Designing a minibinder for a YcnI-like protein

The target is a YcnI-like domain-containing protein from Pseudomonadota, possibly a single domain of it. The binding site spans a face of beta strands and the neighbouring loops.

Target sequence: MNKYLLSAGAFLVLGTSAAFAHITLETQEAAVGSTYKAILRVPHGCDGKATIALRVQIPEGVIAVKPMPKPGWTLQVKKGKYDKSYQLYGQAVTDGVKEVDWSGGSLPDEFYDEFVFRATLTADLPVGQKLYFPVVQECDGAADRWIEIPAAGQDEDALESPAPGIKLLPKK

Starting binder, 69 residues: NEIKESMDDEAFWSYARLSQLARTSPIAAGYLERVDALAKEGPEKNRDEILRTMREGIEAFERERRAAR

Backbone model:
Amino acid sequence: MNKYLLSAGAFLVLGTSAAFAHITLETQEAAVGSTYKAILRVPHGCDGKATIALRVQIPEGVIAVKPMPKPGWTLQVKKGKYDKSYQLYGQAVTDGVKEVDWSGGSLPDEFYDEFVFRATLTADLPVGQKLYFPVVQECDGAADRWIEIPAAGQDEDALESPAPGIKLLPKK
Amino acid sequence: NEIKESMDDEAFWSYARLSQLARTSPIAAGYLERVDALAKEGPEKNRDEILRTMREGIEAFERERRAAR
Repeated sequence: MNKYLLSAGAFLVLGTSAAFAHITLETQEAAVGSTYKAILRVPHGCDGKATIALRVQIPEGVIAVKPMPKPGWTLQVKKGKYDKSYQLYGQAVTDGVKEVDWSGGSLPDEFYDEFVFRATLTADLPVGQKLYFPVVQECDGAADRWIEIPAAGQDEDALESPAPGIKLLPKK
Repeated sequence: NEIKESMDDEAFWSYARLSQLARTSPIAAGYLERVDALAKEGPEKNRDEILRTMREGIEAFERERRAAR
């Protein structure tokens, strides 16, 4: 991961296109209180190896998560309690999906694919901030971990392996 | 960075969670600073202390949040 890809001069040479090298979300902003379709874009494997698993951590305040099955992959979720009770269509929701795992497939390094889930962004989320979805990309004998989240005031473009994120907009 | 090279998936999730909390919580930020320092010193030799510090930071934040309710 930071496997001396700090010397990632290739990344720095292509730095204006860093989004093509990283796992990112296709839609990078969304209103709180809305339904969000999360499309994780996987543009390559790890060290030239095929992607065989993609694991996504669901941040607090994202509820009603429904991941999309993918042919050739096993889809599993890990459920847990939320930090607080949220309202969804007038009903209290206190637990749900905290992690989404696609595994057992094979996405060759030279091909592109997408991994999708649907969720509700609760109105409790902080408007004006970015919300991050950490991702572990497992490959055959290697892994890339898109888990870095900038500290307040840190330039996120300087991160080697940033977590995919969205900017939270005011409720419509 | 050094944590990502020496740890398993559970450690990566804890680090990412602590990092996101640190954006808005001084308590979490303090723990993250300690984790980063331990990792810079030696992620393999400090592995157990890094794991404990991350767990403590997440738990400290959760205690503060519950107390504020």

Binder helix 2 supplies most of the starting interface. Its W13 lies against target R55, Q57, E99 and P134 to V136, while its F12, A16, Q20 and R23 cover a strip that includes target R145, I147, P134 and Y132. Binder helix 4 meets the loop around target D83.

Every structure and effect on binding here is a computed estimate, presumably reasonable but never measured. Edits always refer to the binder, and each mutant is made from the best design so far, called the incumbent.

Imagine a binder that differs from the start only by R23F. How would its affinity compare? It is predicted to be lower. R23 rests against target Y132 and hydrogen-bonds to the backbone of target P150. Phenylalanine cannot make that bond, which may explain the loss, although the mutant cannot be placed reliably on the target.

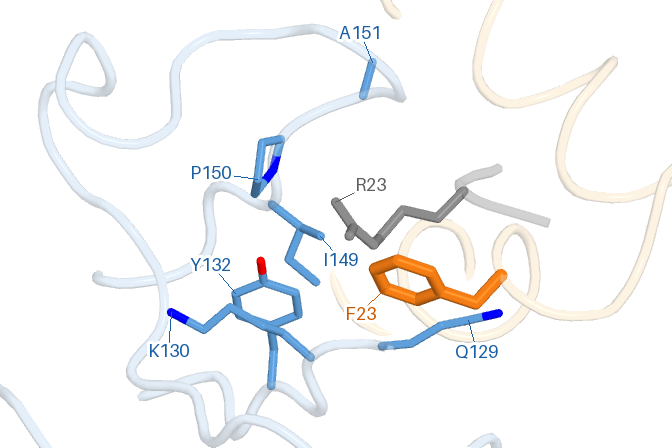
R23F is shown with the old side chain in gray, the new one in orange, and target residues including Y132 and P150 in blue. Each close-up shows one of several predicted models, with close polar atoms joined by dashes; a bond that most other predictions lack is treated as absent in the text.

Does E5L help, hurt or make no difference? It is predicted to be neutral, so it is not kept. E5, in helix 1, only grazes target K3, and leucine finds no lasting partner, so there seems little to gain or lose.

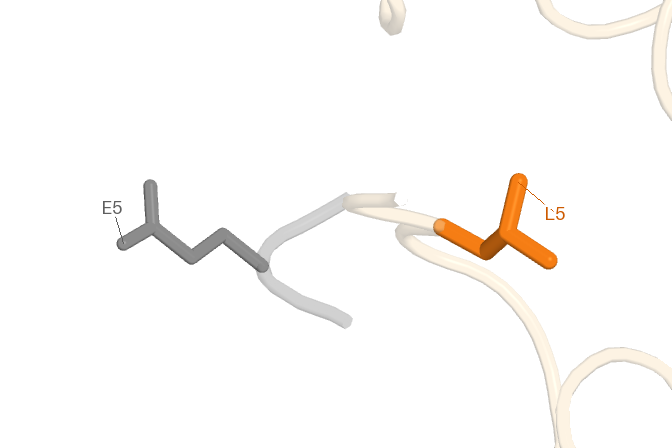
E5L is shown with the old binder laid onto the new pose and no target residue near enough to draw.

Which way does affinity move with A16I+Q20M? Downward, in the prediction. A16 sits against target P134, while Q20 touches target Y132 and I149 and hydrogen-bonds to the backbone of that tyrosine. The mutant's binding pose is uncertain. Isoleucine may crowd the proline and methionine would give up the bond, but the two effects cannot be separated here.

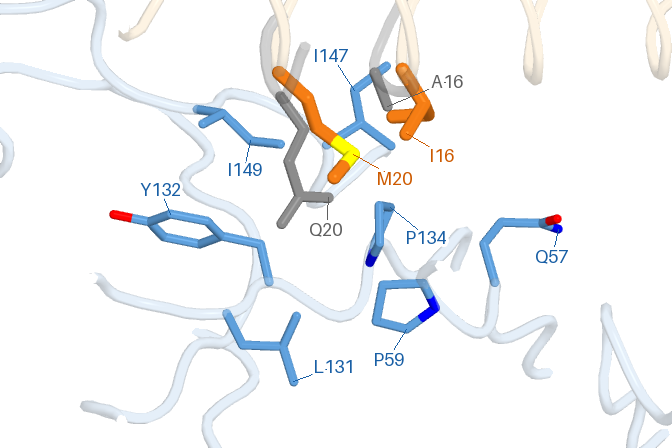
A16I+Q20M is shown with target residues including Y132, P134 and I149.

Suppose the incumbent takes on E2H+Q20T. How does affinity compare? It is expected to be roughly unchanged, and the incumbent stays. Position 2 loses a faint contact with target N2. The shorter T20 gives up target Y132 and only brushes target I149, and binder R23 also leaves the tyrosine. The hydrogen bond from Q20 therefore seems dispensable, at least in this pairing.

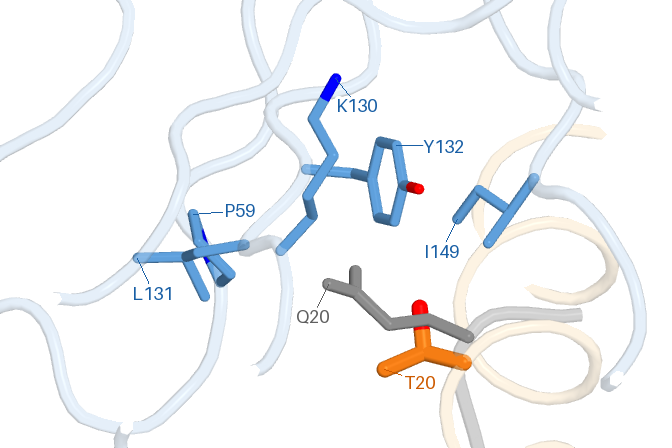
Q20T is shown with target residues including L131, Y132 and I149.

How would you rate F12D+R23F? It hurts predicted binding, and no reliable pose emerges. Aspartate puts a short, charged group where F12 lies against target R145 and I147. Since R23F is already unfavorable alone, the cost of F12D remains unknown.

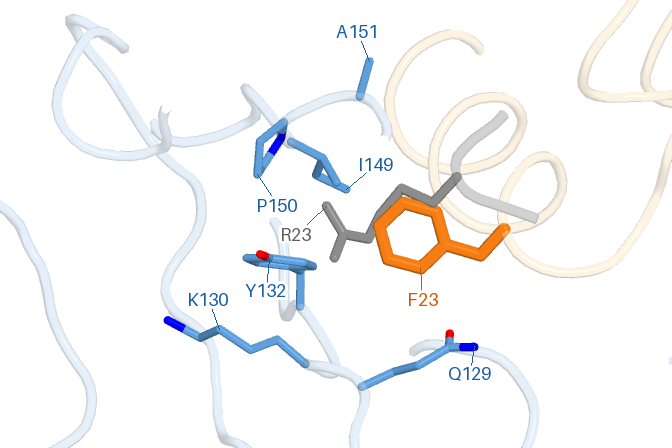
R23F is shown with target residues including Y132, I149 and P150.

Where does R65Q+R69Q take affinity? Upward, by prediction, and this mutant becomes the incumbent. The hydrogen bond to the backbone of target D83 passes from position 65 in helix 4 to Q69 at the binder's tip, leaving Q65 lightly touching target D83 and K84. Binder K4 loses its salt bridge to target E148. Neutral amides may fit this loop better than long arginines, though neither edit is tested alone.

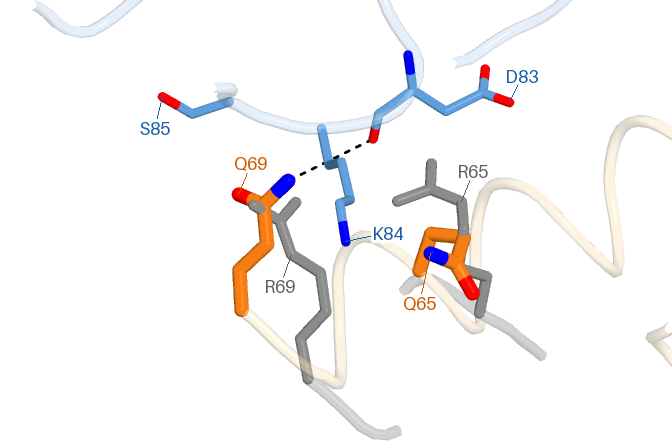
R65Q+R69Q is shown with target D83, K84 and S85.

Picture the incumbent with E10D+F61Y. Is its affinity higher, lower or similar? The computed affinity is higher, and both edits carry forward. Position 10 has no stable target contact before or after, and either ring at position 61 only skims target D83. Binder D9 gains a salt bridge to target R55, so the benefit may be indirect. The edited residues' own contacts do not explain it.

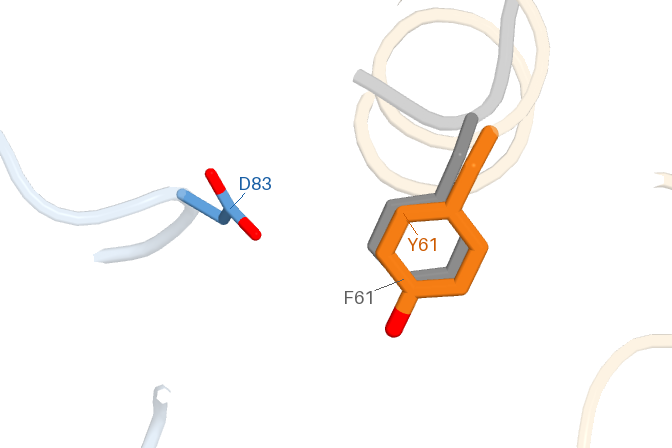
F61Y is shown with target D83.

Is W13F helpful, harmful or neutral? It is predicted to help and joins the incumbent. Phenylalanine keeps the packing against target R55, V56, Q57, E99 and P134 to V136, as well as a backbone hydrogen bond to target Q57. Tryptophan's hydrogen bond to target E99 disappears, while binder D10 gains a salt bridge to target R55. The smaller ring apparently covers this patch well enough and may let the helix settle more favorably.

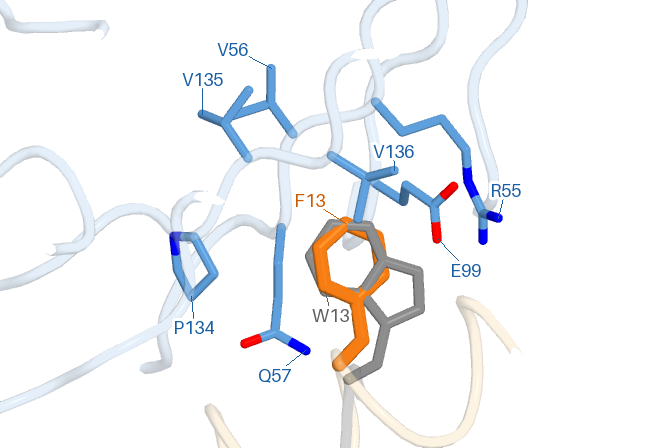
W13F is shown with target residues including R55, Q57, E99, P134 and V136.

In which direction does S19L move affinity? Downward, as modelled. Serine and leucine both lie against target I149, so the contacts offer no clear reason. Perhaps this spot on helix 2 has too little room to reward a larger hydrophobic group.

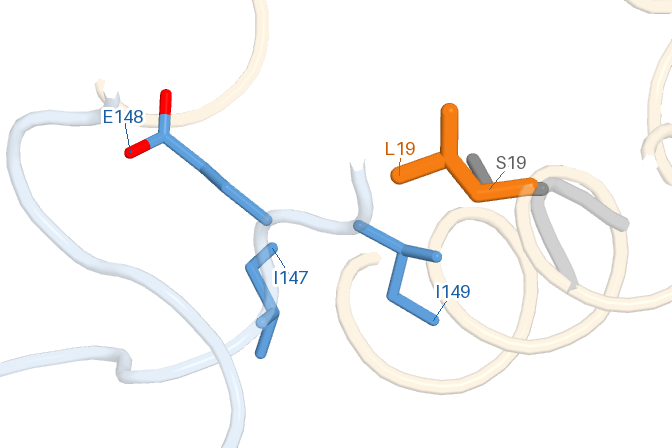
S19L is shown with target I147, E148 and I149.

Imagine adding K4Y+Q20F to the incumbent. How would affinity compare? It is expected to be lower. Position 4 trades a hydrogen bond to target S161 for one to target E148 and contact with target I147. F20 still touches target Y132 and I149 but lacks the backbone bond, and binder S19 and R23 lose their packing on that pair. The ring may displace its neighbours, though either edit could be responsible. A new salt bridge from binder D10 to target K78 does not compensate.

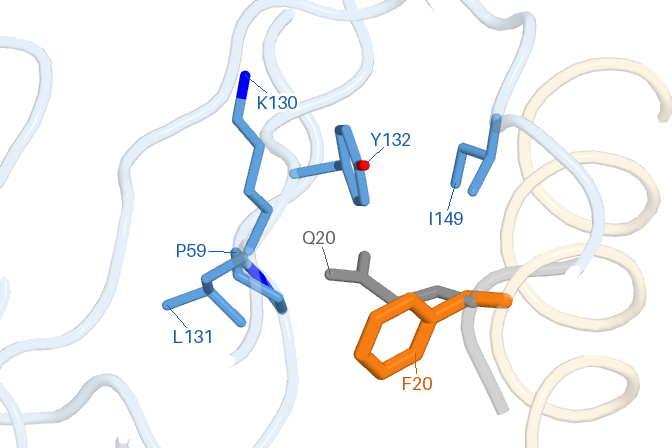
Q20F is shown with target residues including P59, Y132 and I149.

Does A16I alone help, hurt or do nothing? It hurts predicted binding severely, leaving no trustworthy pose. Alanine's methyl group sits directly against target P134. A bulky, beta-branched isoleucine probably cannot fit there without pushing helix 2 off the strands.

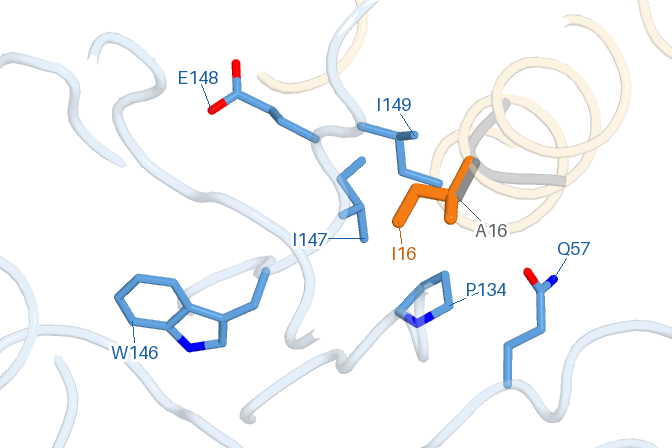
A16I is laid onto the earlier design's pose, with target residues including Q57, P134 and I147.

Which way does affinity go with F12L? The prediction moves upward, and the edit is kept. Leucine stays against target R145 but releases target I147, which binder F13 now reaches. Binder K4 regains its salt bridge to target E148. In exchange, binder D9 loses its bridge to target R55, and F13 loses its contact with target V56 and backbone bond to target Q57. The smaller side chain may let its neighbours pack better overall.

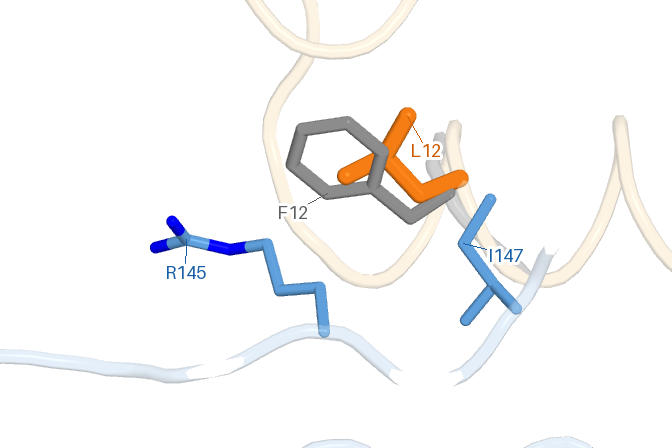
F12L is shown with target R145 and I147.

Consider a mutant that differs only by L12A+A16L. How does its affinity compare? It is predicted to be far lower, with no dependable pose. Alanine shortens the side chain that meets target R145, while leucine adds bulk where A16 fits against target P134 and I147. Crowding at position 16 would agree with A16I, although L12A may contribute.

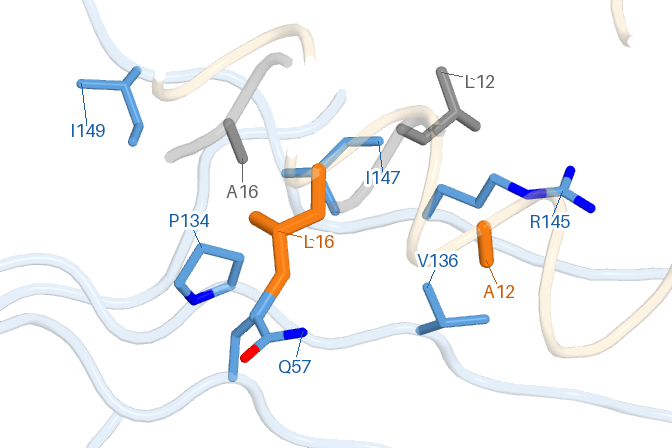
L12A+A16L is shown with target residues including P134, R145 and I147.

How does D10F rate? It hurts, according to the prediction. D10 forms a salt bridge with target R55 despite lying near the like charge of target E99, whereas phenylalanine makes no lasting contact. Among other shifts, binder D9 switches its bridge from target R145 to target R55, and binder A16 loses target I147. Having an acid for each arginine seems the better arrangement.

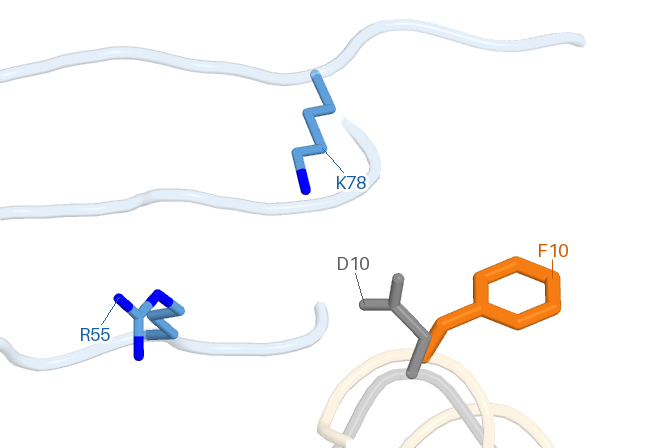
D10F is shown with target R55 and K78.

Where does affinity move with L12W+R23W? It is computed to fall. W12 touches both target R145 and I147, as the less favored phenylalanine does. W23 keeps the backbone bond to target P150 but shifts its packing from target Y132 to target P150, A151 and A152. Binder F13 and D9 also gain contacts. Bulk at position 12 or departure from the tyrosine may outweigh those gains.

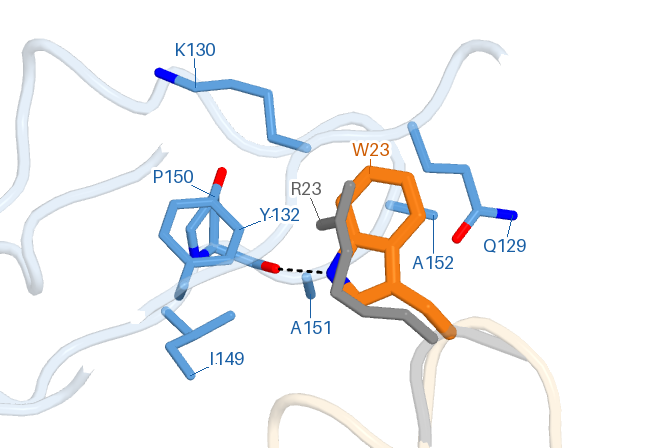
R23W is shown with target residues including Y132, P150, A151 and A152.

Imagine the incumbent with only L21Q changed. How would affinity compare? It is predicted to be higher, making this mutant the incumbent. L21, in helix 2, has no consistent target contact, while glutamine just reaches target D83. Binder Q69 and K4 gain hydrogen bonds to the backbones of target S85 and R145, respectively. A polar residue may suit the nearby charged loop, though so light a contact hardly explains the gain by itself.

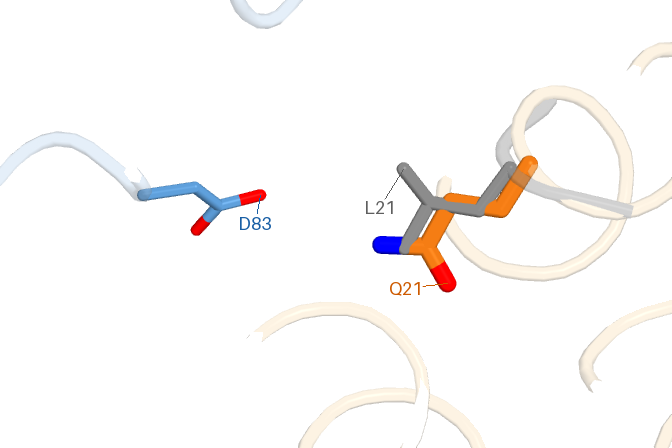
L21Q is shown with target D83.

Does D9G+R66G help, hurt or leave things unchanged? It is expected to hurt. D9 lies against target V136 and pairs with target R145, whereas G9 only grazes target R55. Position 66 loses a faint contact with target D83. Binder K4 shifts toward target E160 and S161, and both it and binder A16 lose target I147. Glycine may also loosen both helices, so the cost cannot be assigned to one edit.

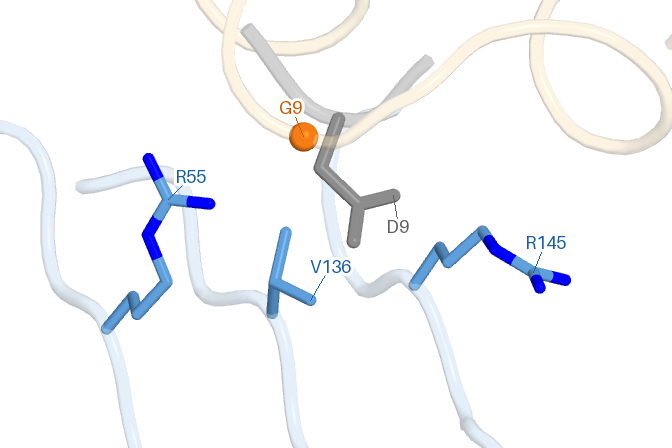
D9G is shown with target R55, V136 and R145.

The best design overall carries E10D+F12L+W13F+L21Q+F61Y+R65Q+R69Q. It is predicted to bind far better than the start, and its interface is modelled with confidence.

Final sequence: NEIKESMDDDALFSYARLSQQARTSPIAAGYLERVDALAKEGPEKNRDEILRTMREGIEAYEREQRAAQ

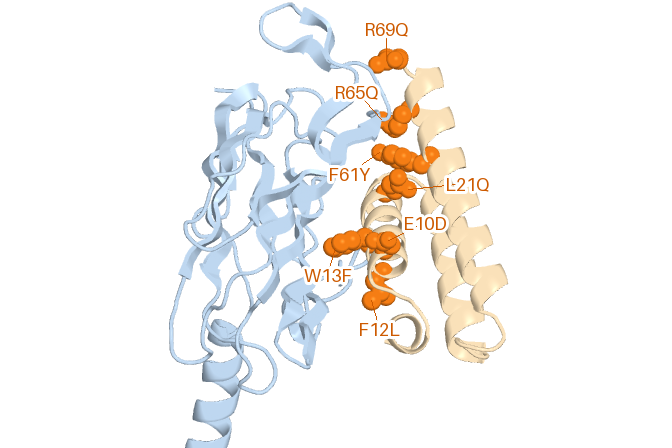
The final complex is shown with the target in pale blue, the binder in pale orange, and side chains that differ from the start as orange spheres.

For this target, the predictions favor a close-fitting helix 2 with moderately sized side chains at its centre. That means phenylalanine over tryptophan at binder position 13, against target P134 to V136, and leucine over phenylalanine at position 12, against target R145. Above all, they favor alanine at position 16, facing target P134.

Around that centre, the predictions favor polar residues. Binder D9 and D10 pair with target R145 and R55, and binder K4 with target E148. Binder S19 stays small beside target I149, while binder Q20 and R23 bond to the backbones of target Y132 and P150, although threonine appears tolerable at position 20. Glutamines at binder positions 21, 65 and 69 face the target loop from D83 to S85. The clearest things to avoid are added bulk at positions 16 and 19 and phenylalanine in place of the charges at 10 and 23. Aromatics at 4 and 20 and glycines at 9 and 66 also look unfavorable, though that evidence comes only from paired edits.